User: The target is a PbsX family transcriptional regulator, or possibly one domain of it: MSATFSVTKWDEQPVSEEMIDFPINRVQAEYELEGDLKGKAWVEYLLYYLESNKEDGHLATARITGFLHFEGQYKGKTGTFTAAEKGIFDKGSLDSPGMIIKGTGELHSLVGSYQYDFVGDNSKLILDFKDNE

The starting design is an 84-residue minibinder: MLTIEEIADKLYEKYGNVNFLGYFGVKMMIRSAFGDIKSILKDFKFEDKESKREYIVKLLEIFIDKYDEEMKEKLTKYVKKRFQ

In silico complex, binder last:
Amino acid sequence: MSATFSVTKWDEQPVSEEMIDFPINRVQAEYELEGDLKGKAWVEYLLYYLESNKEDGHLATARITGFLHFEGQYKGKTGTFTAAEKGIFDKGSLDSPGMIIKGTGELHSLVGSYQYDFVGDNSKLILDFKDNE
Amino acid sequence: MLTIEEIADKLYEKYGNVNFLGYFGVKMMIRSAFGDIKSILKDFKFEDKESKREYIVKLLEIFIDKYDEEMKEKLTKYVKKRFQ
Repeated sequence: MSATFSVTKWDEQPVSEEMIDFPINRVQAEYELEGDLKGKAWVEYLLYYLESNKEDGHLATARITGFLHFEGQYKGKTGTFTAAEKGIFDKGSLDSPGMIIKGTGELHSLVGSYQYDFVGDNSKLILDFKDNE
Repeated sequence: MLTIEEIADKLYEKYGNVNFLGYFGVKMMIRSAFGDIKSILKDFKFEDKESKREYIVKLLEIFIDKYDEEMKEKLTKYVKKRFQ
């Protein structure tokens, strides 16, 4: 099971300007999803950059923590879910799984996790969801 | 059939609402734009793989040029590294 995501908003702001070498940034983002998830997600991250590498961003490393809130359809069932995300962006690779905390509507029994698939040109969520309806 | 300028305008309408401070955001957005480019160009006919690559590079240049100078610089660095 999978869904393609498109980043339609990315608003990144510093949390502390006194952290010169290792910034913490707050991100407010929005994704559009197509596939087994159809809808929109609102995302709140804190990013801690261990290495930003201004000359070559492919060498950047960041720790990620935050929440994703989805509203739409999962395989035709309508509702919402909120997941906690925690992981790392390291030299272009993304390992930041999401764990479902709570669903609503037709998704109220939805549990499980997802992973980002950034391999090659992919921009996908790989879903490991269970629905007890 | 959409022109290269019309495609770049559509990409900017969808992906122009950004403020990156680091590379993670750059990569998250530009990957999304690549996906849209693939979808838009699936029915386009190119003479060979290199002609398609040159079209995509030109399209990205036009698209990126729509951003302010700070964002343009970040996106340009990403595209150059991706296609070198």

Where do they meet?

Expert: Every structure and binding effect here is a computational prediction, with nothing measured. The binder's first two helices and their connecting loop lie against a target surface of strands and loops. The loop pairs with the backbone of target Trp10 and Glu12, while helix 2 faces hydrophobic target residues including Phe89 and Phe118. Helix 4 reaches target Asp56, His58 and Asp121.

User: Take the start as the reference, meaning the best design so far. What does R31Y+K81R do? Binder Arg31 hydrogen-bonds to the target backbone at Phe118, Gly120 and Asn122, and binder Lys81 touches target Asp56 and His58.

Expert: Computed binding goes up, and this candidate becomes the reference. Binder Tyr31 gives up those hydrogen bonds but still lies against target Phe118 and Asp121. Binder Arg81 adds a salt bridge to target Asp56, a plausible source of the gain, though neither edit is isolated.

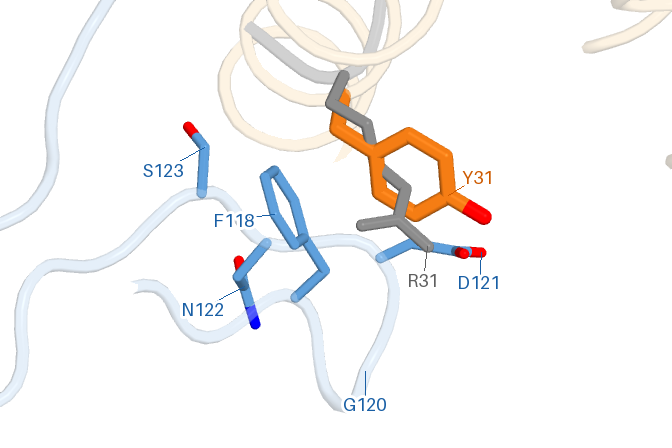
R31Y near target Phe118 and Asp121, with the old side chain gray, the new one orange and target residues blue. Dashes in these pictures mark polar contacts in a single prediction; some don't hold up in repeat predictions, and the text doesn't count them.

User: And Y23F+Y78L? Both binder tyrosines touch target Gly57, and Tyr78 also meets target His58.

Expert: The pair is expected to hurt badly. Binder Phe23 reaches both target residues, but binder Leu78 has no lasting contact. Leucine may be too short to replace the ring.

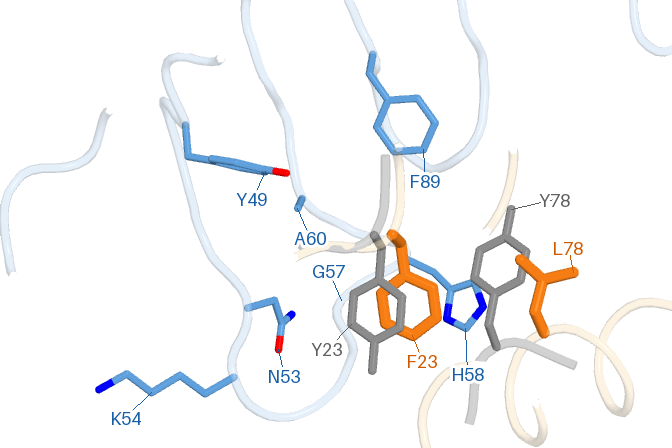
Y23F+Y78L with target Gly57, His58 and Phe89.

User: What about F20E+M28L? Binder Phe20 rests on target Trp10, and binder Met28 sits among target Phe5, Trp10, Tyr116 and Phe118.

Expert: Computed binding falls sharply, and the binder cannot be placed reliably. Trading an aromatic ring for a charge beside target Trp10 could be costly, but the leucine may contribute.

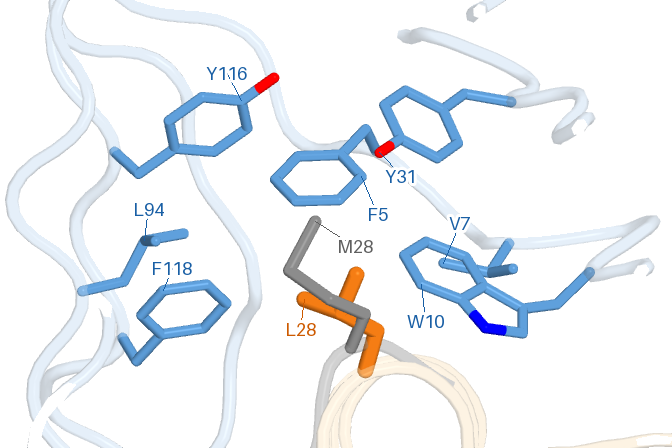
M28L among target Phe5, Trp10 and Phe118.

User: How does L21N+S32D fare? Binder Leu21 covers target Glu12 through Pro14, and binder Ser32 hydrogen-bonds to the backbone of target Phe5 and Val7.

Expert: It is expected to hurt greatly, leaving the arrangement uncertain. Asparagine offers less nonpolar surface than leucine, and aspartate cannot donate hydrogen bonds as serine does. Either could matter.

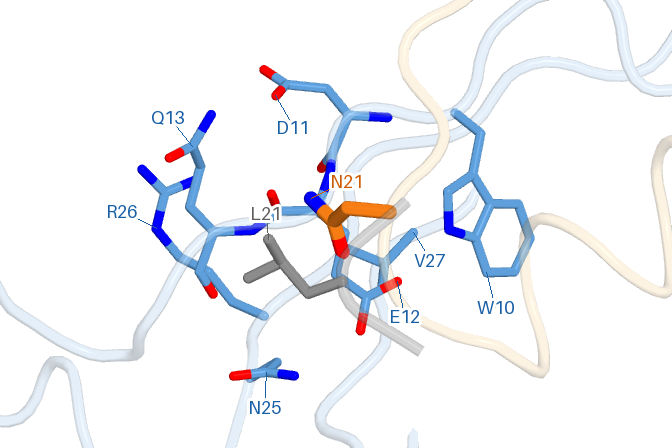
L21N near target Glu12 and Gln13, with the variant laid onto the earlier design's pose.

User: Consider Y15A+Y23P. Binder Tyr15 lies over target Ser6 and Val7, hydrogen-bonding to the serine, while binder Tyr23 touches target Gly57.

Expert: Computed binding drops a long way. Binder Ala15 only grazes the strand, though binder Pro23 contacts target Tyr49, Gly57, Ala60 and Phe89. Losing the ring and hydroxyl at position 15 may outweigh those contacts.

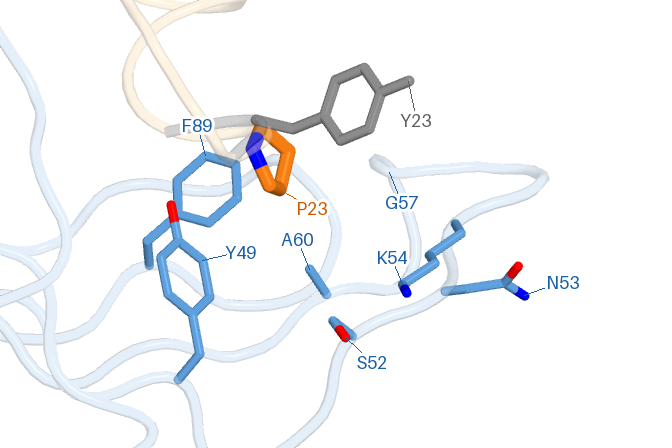
Y23P near target Tyr49, Gly57, Ala60 and Phe89.

User: What happens with K14R+E47K? Binder Lys14 hydrogen-bonds to target Ser6 and touches target Thr8. Binder Glu47 has no consistent contact.

Expert: These edits are expected to help, and both enter the reference. Binder Arg14 forms a salt bridge with target Glu32, while binder Lys47 stays off the interface. The bridge is the likelier explanation, although an indirect charge effect is possible.

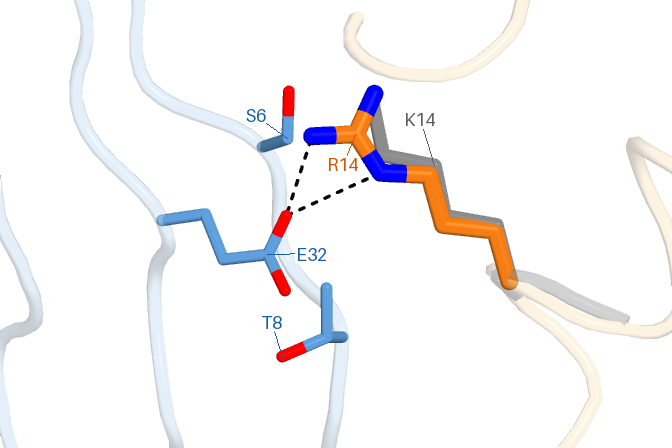
K14R with target Ser6, Thr8 and Glu32.

User: And N19H+G22Y+K27Y? Binder Asn19 pairs with the backbone of target Trp10 and Glu12, and binder Gly22 skims target Glu12 and Tyr49. Binder Lys27 meets target Phe89, Gly92 and Phe118.

Expert: Computed binding goes down steeply, with no dependable model of the complex. A ring replacing glycine might crowd the loop, but the three effects cannot be separated.

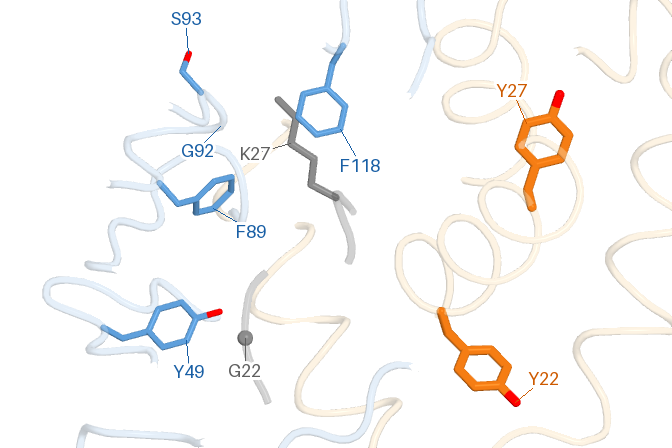
K27Y+G22Y near target Tyr49, Phe89 and Phe118, with the variant laid onto the earlier design's pose.

User: What of G25N+G35Y+R81I? Binder Gly25 brushes target Trp10 and Tyr49, binder Gly35 brushes target Asp121, and binder Arg81 bridges to target Asp56.

Expert: The combination is expected to hurt severely, and the binder's position becomes unclear. Isoleucine cannot form the salt bridge, and the glycine sites may lack room for side chains.

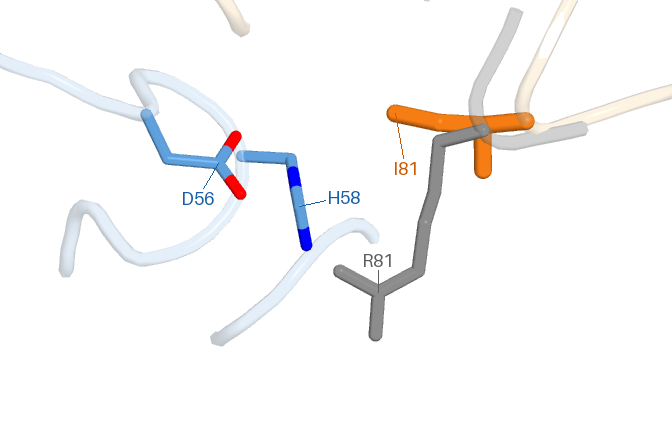
R81I beside target Asp56 and His58.

User: How about Y23N+Y78D? Binder Tyr23 now hydrogen-bonds to target Tyr49 and Lys54 and touches Gly57, while binder Tyr78 leans on target His58.

Expert: Computed binding goes down heavily. Binder Asn23 retains only target Gly57, and binder Asp78 loses touch. Short polar side chains probably cannot cover this patch as the rings do.

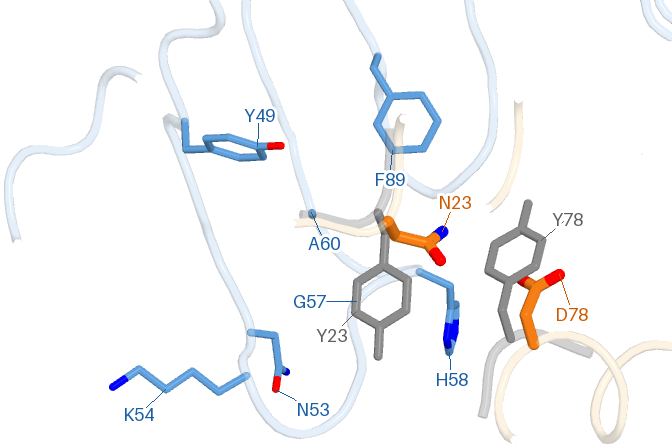
Y23N+Y78D with target Tyr49, Lys54, Gly57 and His58.

User: What does G22W+G25S do? These binder glycines lightly touch target Tyr49, along with Glu12 and Trp10 respectively.

Expert: It is expected to hurt a great deal, and no trustworthy placement emerges. Their sparse contacts may reflect a tight approach with little spare room, especially for tryptophan.

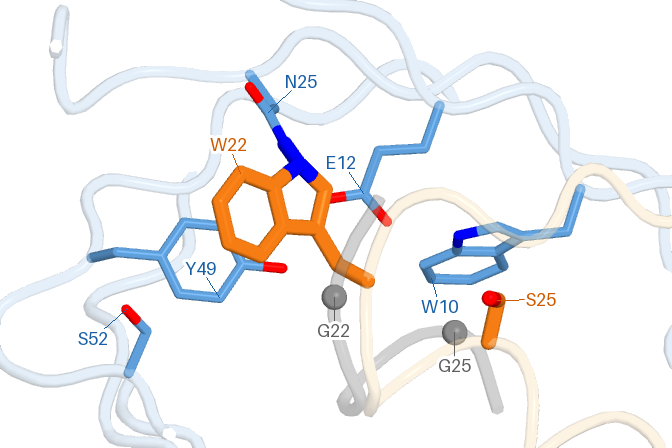
G22W+G25S near target Trp10, Glu12 and Tyr49.

User: And N19F+M28Y? Binder Asn19 bonds to the backbone of target Trp10 and Glu12, and binder Met28 nestles by target Phe5 and Phe118.

Expert: Computed binding plunges, and the docking is uncertain. Phenylalanine lacks asparagine's hydrogen-bonding amide, and a rigid tyrosine may fit poorly where flexible methionine sits.

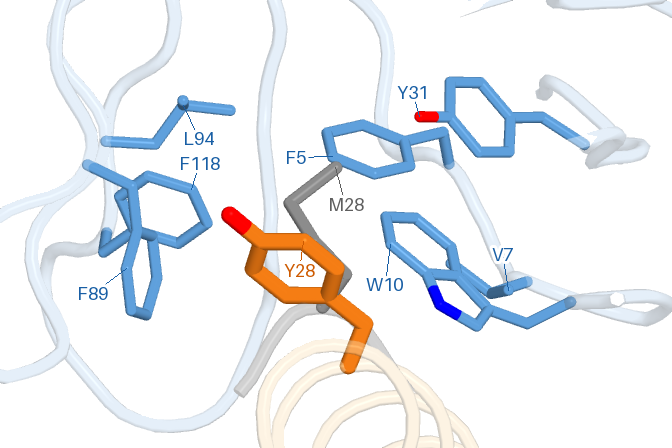
M28Y among target Phe5, Trp10 and Phe118.

User: What about N17F+N19T? Both binder asparagines pair with target Trp10 through the backbone, and Asn19 also bonds to target Glu12.

Expert: This is expected to hurt strongly, with no credible bound arrangement. Backbone pairing depends on loop shape, which these side chains may disturb.

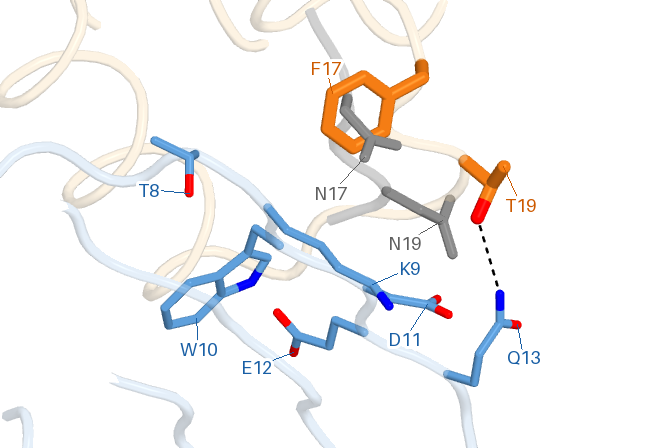
N19T+N17F along target Lys9, Trp10 and Glu12.

User: Take N17D+Y23D+M28L. Binder Asn17 pairs with target Trp10, binder Tyr23 meets target Tyr49, Lys54 and Gly57, and binder Met28 touches target Phe5, Trp10, Tyr116 and Phe118.

Expert: Computed binding goes down. Binder Asp17 keeps the pairing, binder Asp23 trades target Tyr49 and Lys54 for His58 and Phe89, and binder Leu28 loses target Tyr116. Reduced packing may explain the decline. Since a complex still forms with Leu28, F20E looks the likelier disruptor in F20E+M28L.

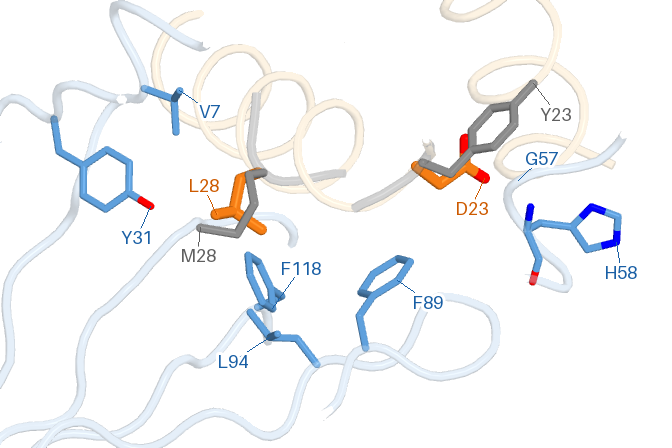
M28L+Y23D with target Gly57, His58, Phe89 and Phe118.

User: And N17D+K27F+Y31N? Binder Asn17 pairs with target Trp10, binder Lys27 meets target Phe89, Gly92 and Phe118, and binder Tyr31 touches target Phe118 and Asp121.

Expert: Computed binding goes up, so all three join the reference. Binder Phe27 loses a hydrogen bond to target Gly92 but adds target Leu94, and a ring plausibly suits this hydrophobic patch. Binder Asp17 gains target Lys9, binder Asn31 keeps target Phe118, and binder Gly35 pairs with the backbone of target Asp121. No single edit can take the credit.

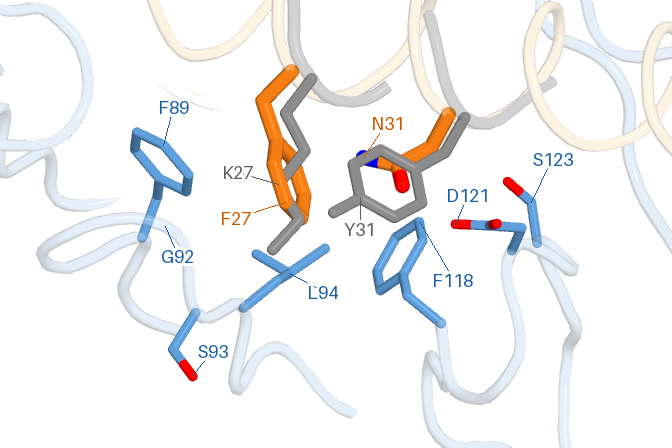
K27F+Y31N with target Phe89, Leu94, Phe118 and Asp121.

User: How does M29Y+Y78Q fare? Binder Met29 grazes target Val7, and binder Tyr78 covers target Gly57 and His58.

Expert: The edits are expected to hurt considerably. Binder Tyr29 remains marginal, and binder Gln78 holds no stable contact. Like leucine and aspartate, glutamine seems unable to stand in for that ring.

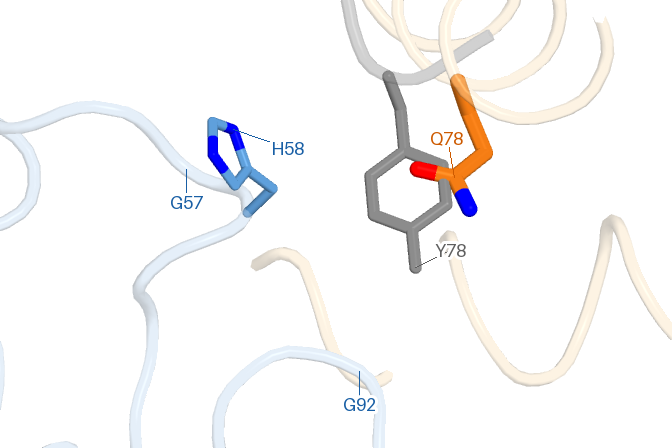
Y78Q near target Gly57 and His58.

User: What about R14Q+R81L? Binder Arg14 and Arg81 form salt bridges with target Glu32 and Asp56 respectively.

Expert: Computed binding goes far down. Binder Gln14 hydrogen-bonds to target Ser6 and Val7, and binder Leu81 touches target His58, but both bridges vanish. Binder Asp17 also unpairs from target Trp10. Neutral residues probably suit these acidic partners less well.

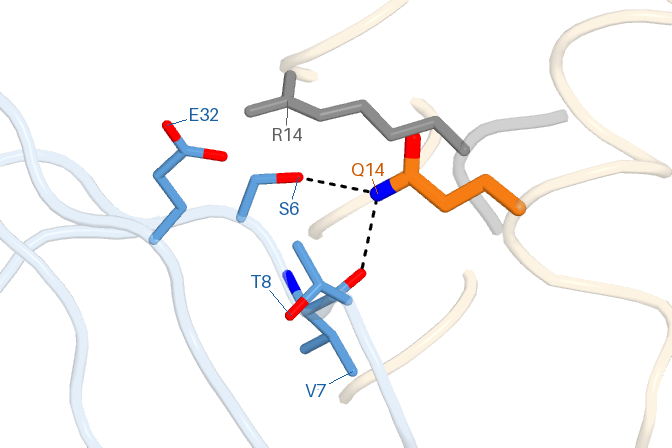
R14Q with target Ser6, Val7 and Glu32.

User: And R14Q+Y23Q? Binder Arg14 engages target Ser6 and Glu32, and binder Tyr23 meets target Tyr49, Lys54 and Gly57.

Expert: This is expected to hurt markedly. Binder Gln14 again lacks the bridge, and binder Gln23 touches only target Ala60. Binder Asp17 again unpairs, suggesting that the shared R14Q unsettles the nearby loop.

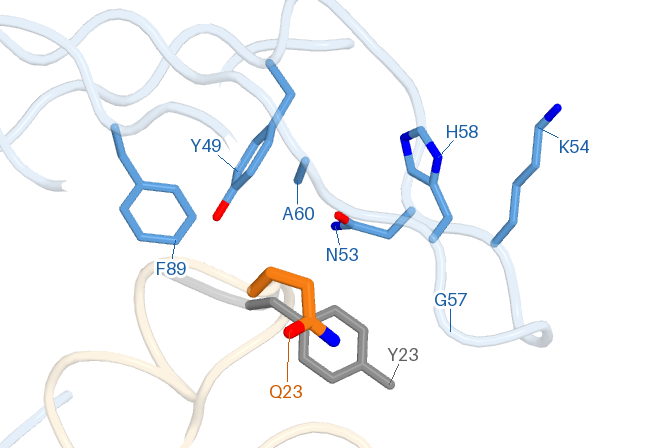
Y23Q near target Tyr49, Lys54, Gly57 and Ala60.

User: What does L21Y+F24L do? Binder Leu21 spans target Glu12 through Pro14 and Asn25. Binder Phe24 sits among target Trp10, Tyr45, Leu47, Tyr49, Ile64, Phe89 and Leu94.

Expert: Computed binding goes down. Binder Tyr21 loses target Gln13 and the backbone bond to Glu12, while binder Leu24 no longer reaches target Tyr45, Tyr49 or Leu94. Leucine probably underfills the pocket, though the tyrosine may share responsibility.

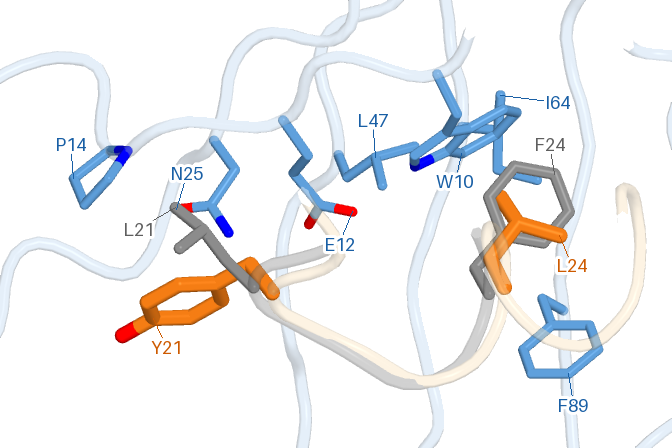
F24L+L21Y with target Trp10, Glu12, Pro14, Leu47 and Phe89.

User: Which design is best overall?

Expert: The reference carrying K14R+N17D+K27F+R31N+E47K+K81R. Its modelled interface is confident, and its computed binding is far above the start's.

Its sequence is: MLTIEEIADKLYERYGDVNFLGYFGVFMMINSAFGDIKSILKDFKFKDKESKREYIVKLLEIFIDKYDEEMKEKLTKYVKRRFQ

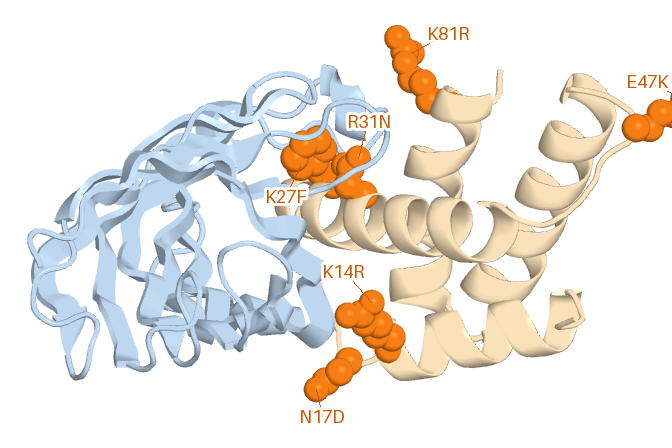
The final complex, with the target pale blue, the binder pale orange and side chains that differ from the start as orange spheres.

User: So what does this target want from a binder?

Expert: The predictions favor a hydrophobic center, with binder Phe24 filling the pocket by target Trp10, binder Phe27 against target Phe89 and Leu94, and flexible binder Met28 by target Phe5 and Phe118. They favor a binder loop that pairs with the backbone of target Trp10 and Glu12, using Asp17 or Asn17 with Asn19, followed by nonpolar Phe20 and Leu21.

At the rim, they favor binder Arg14 and Arg81 opposite target Glu32 and Asp56, binder Tyr15 and Ser32 along the strand at target Ser6, and binder Tyr23 and Tyr78 around target Gly57 and His58.

They disfavor enlarging binder Gly22 or Gly25, replacing Asn19, shrinking the aromatic contacts or neutralizing those arginines. Because every candidate combines edits, each preference for an individual position remains an inference.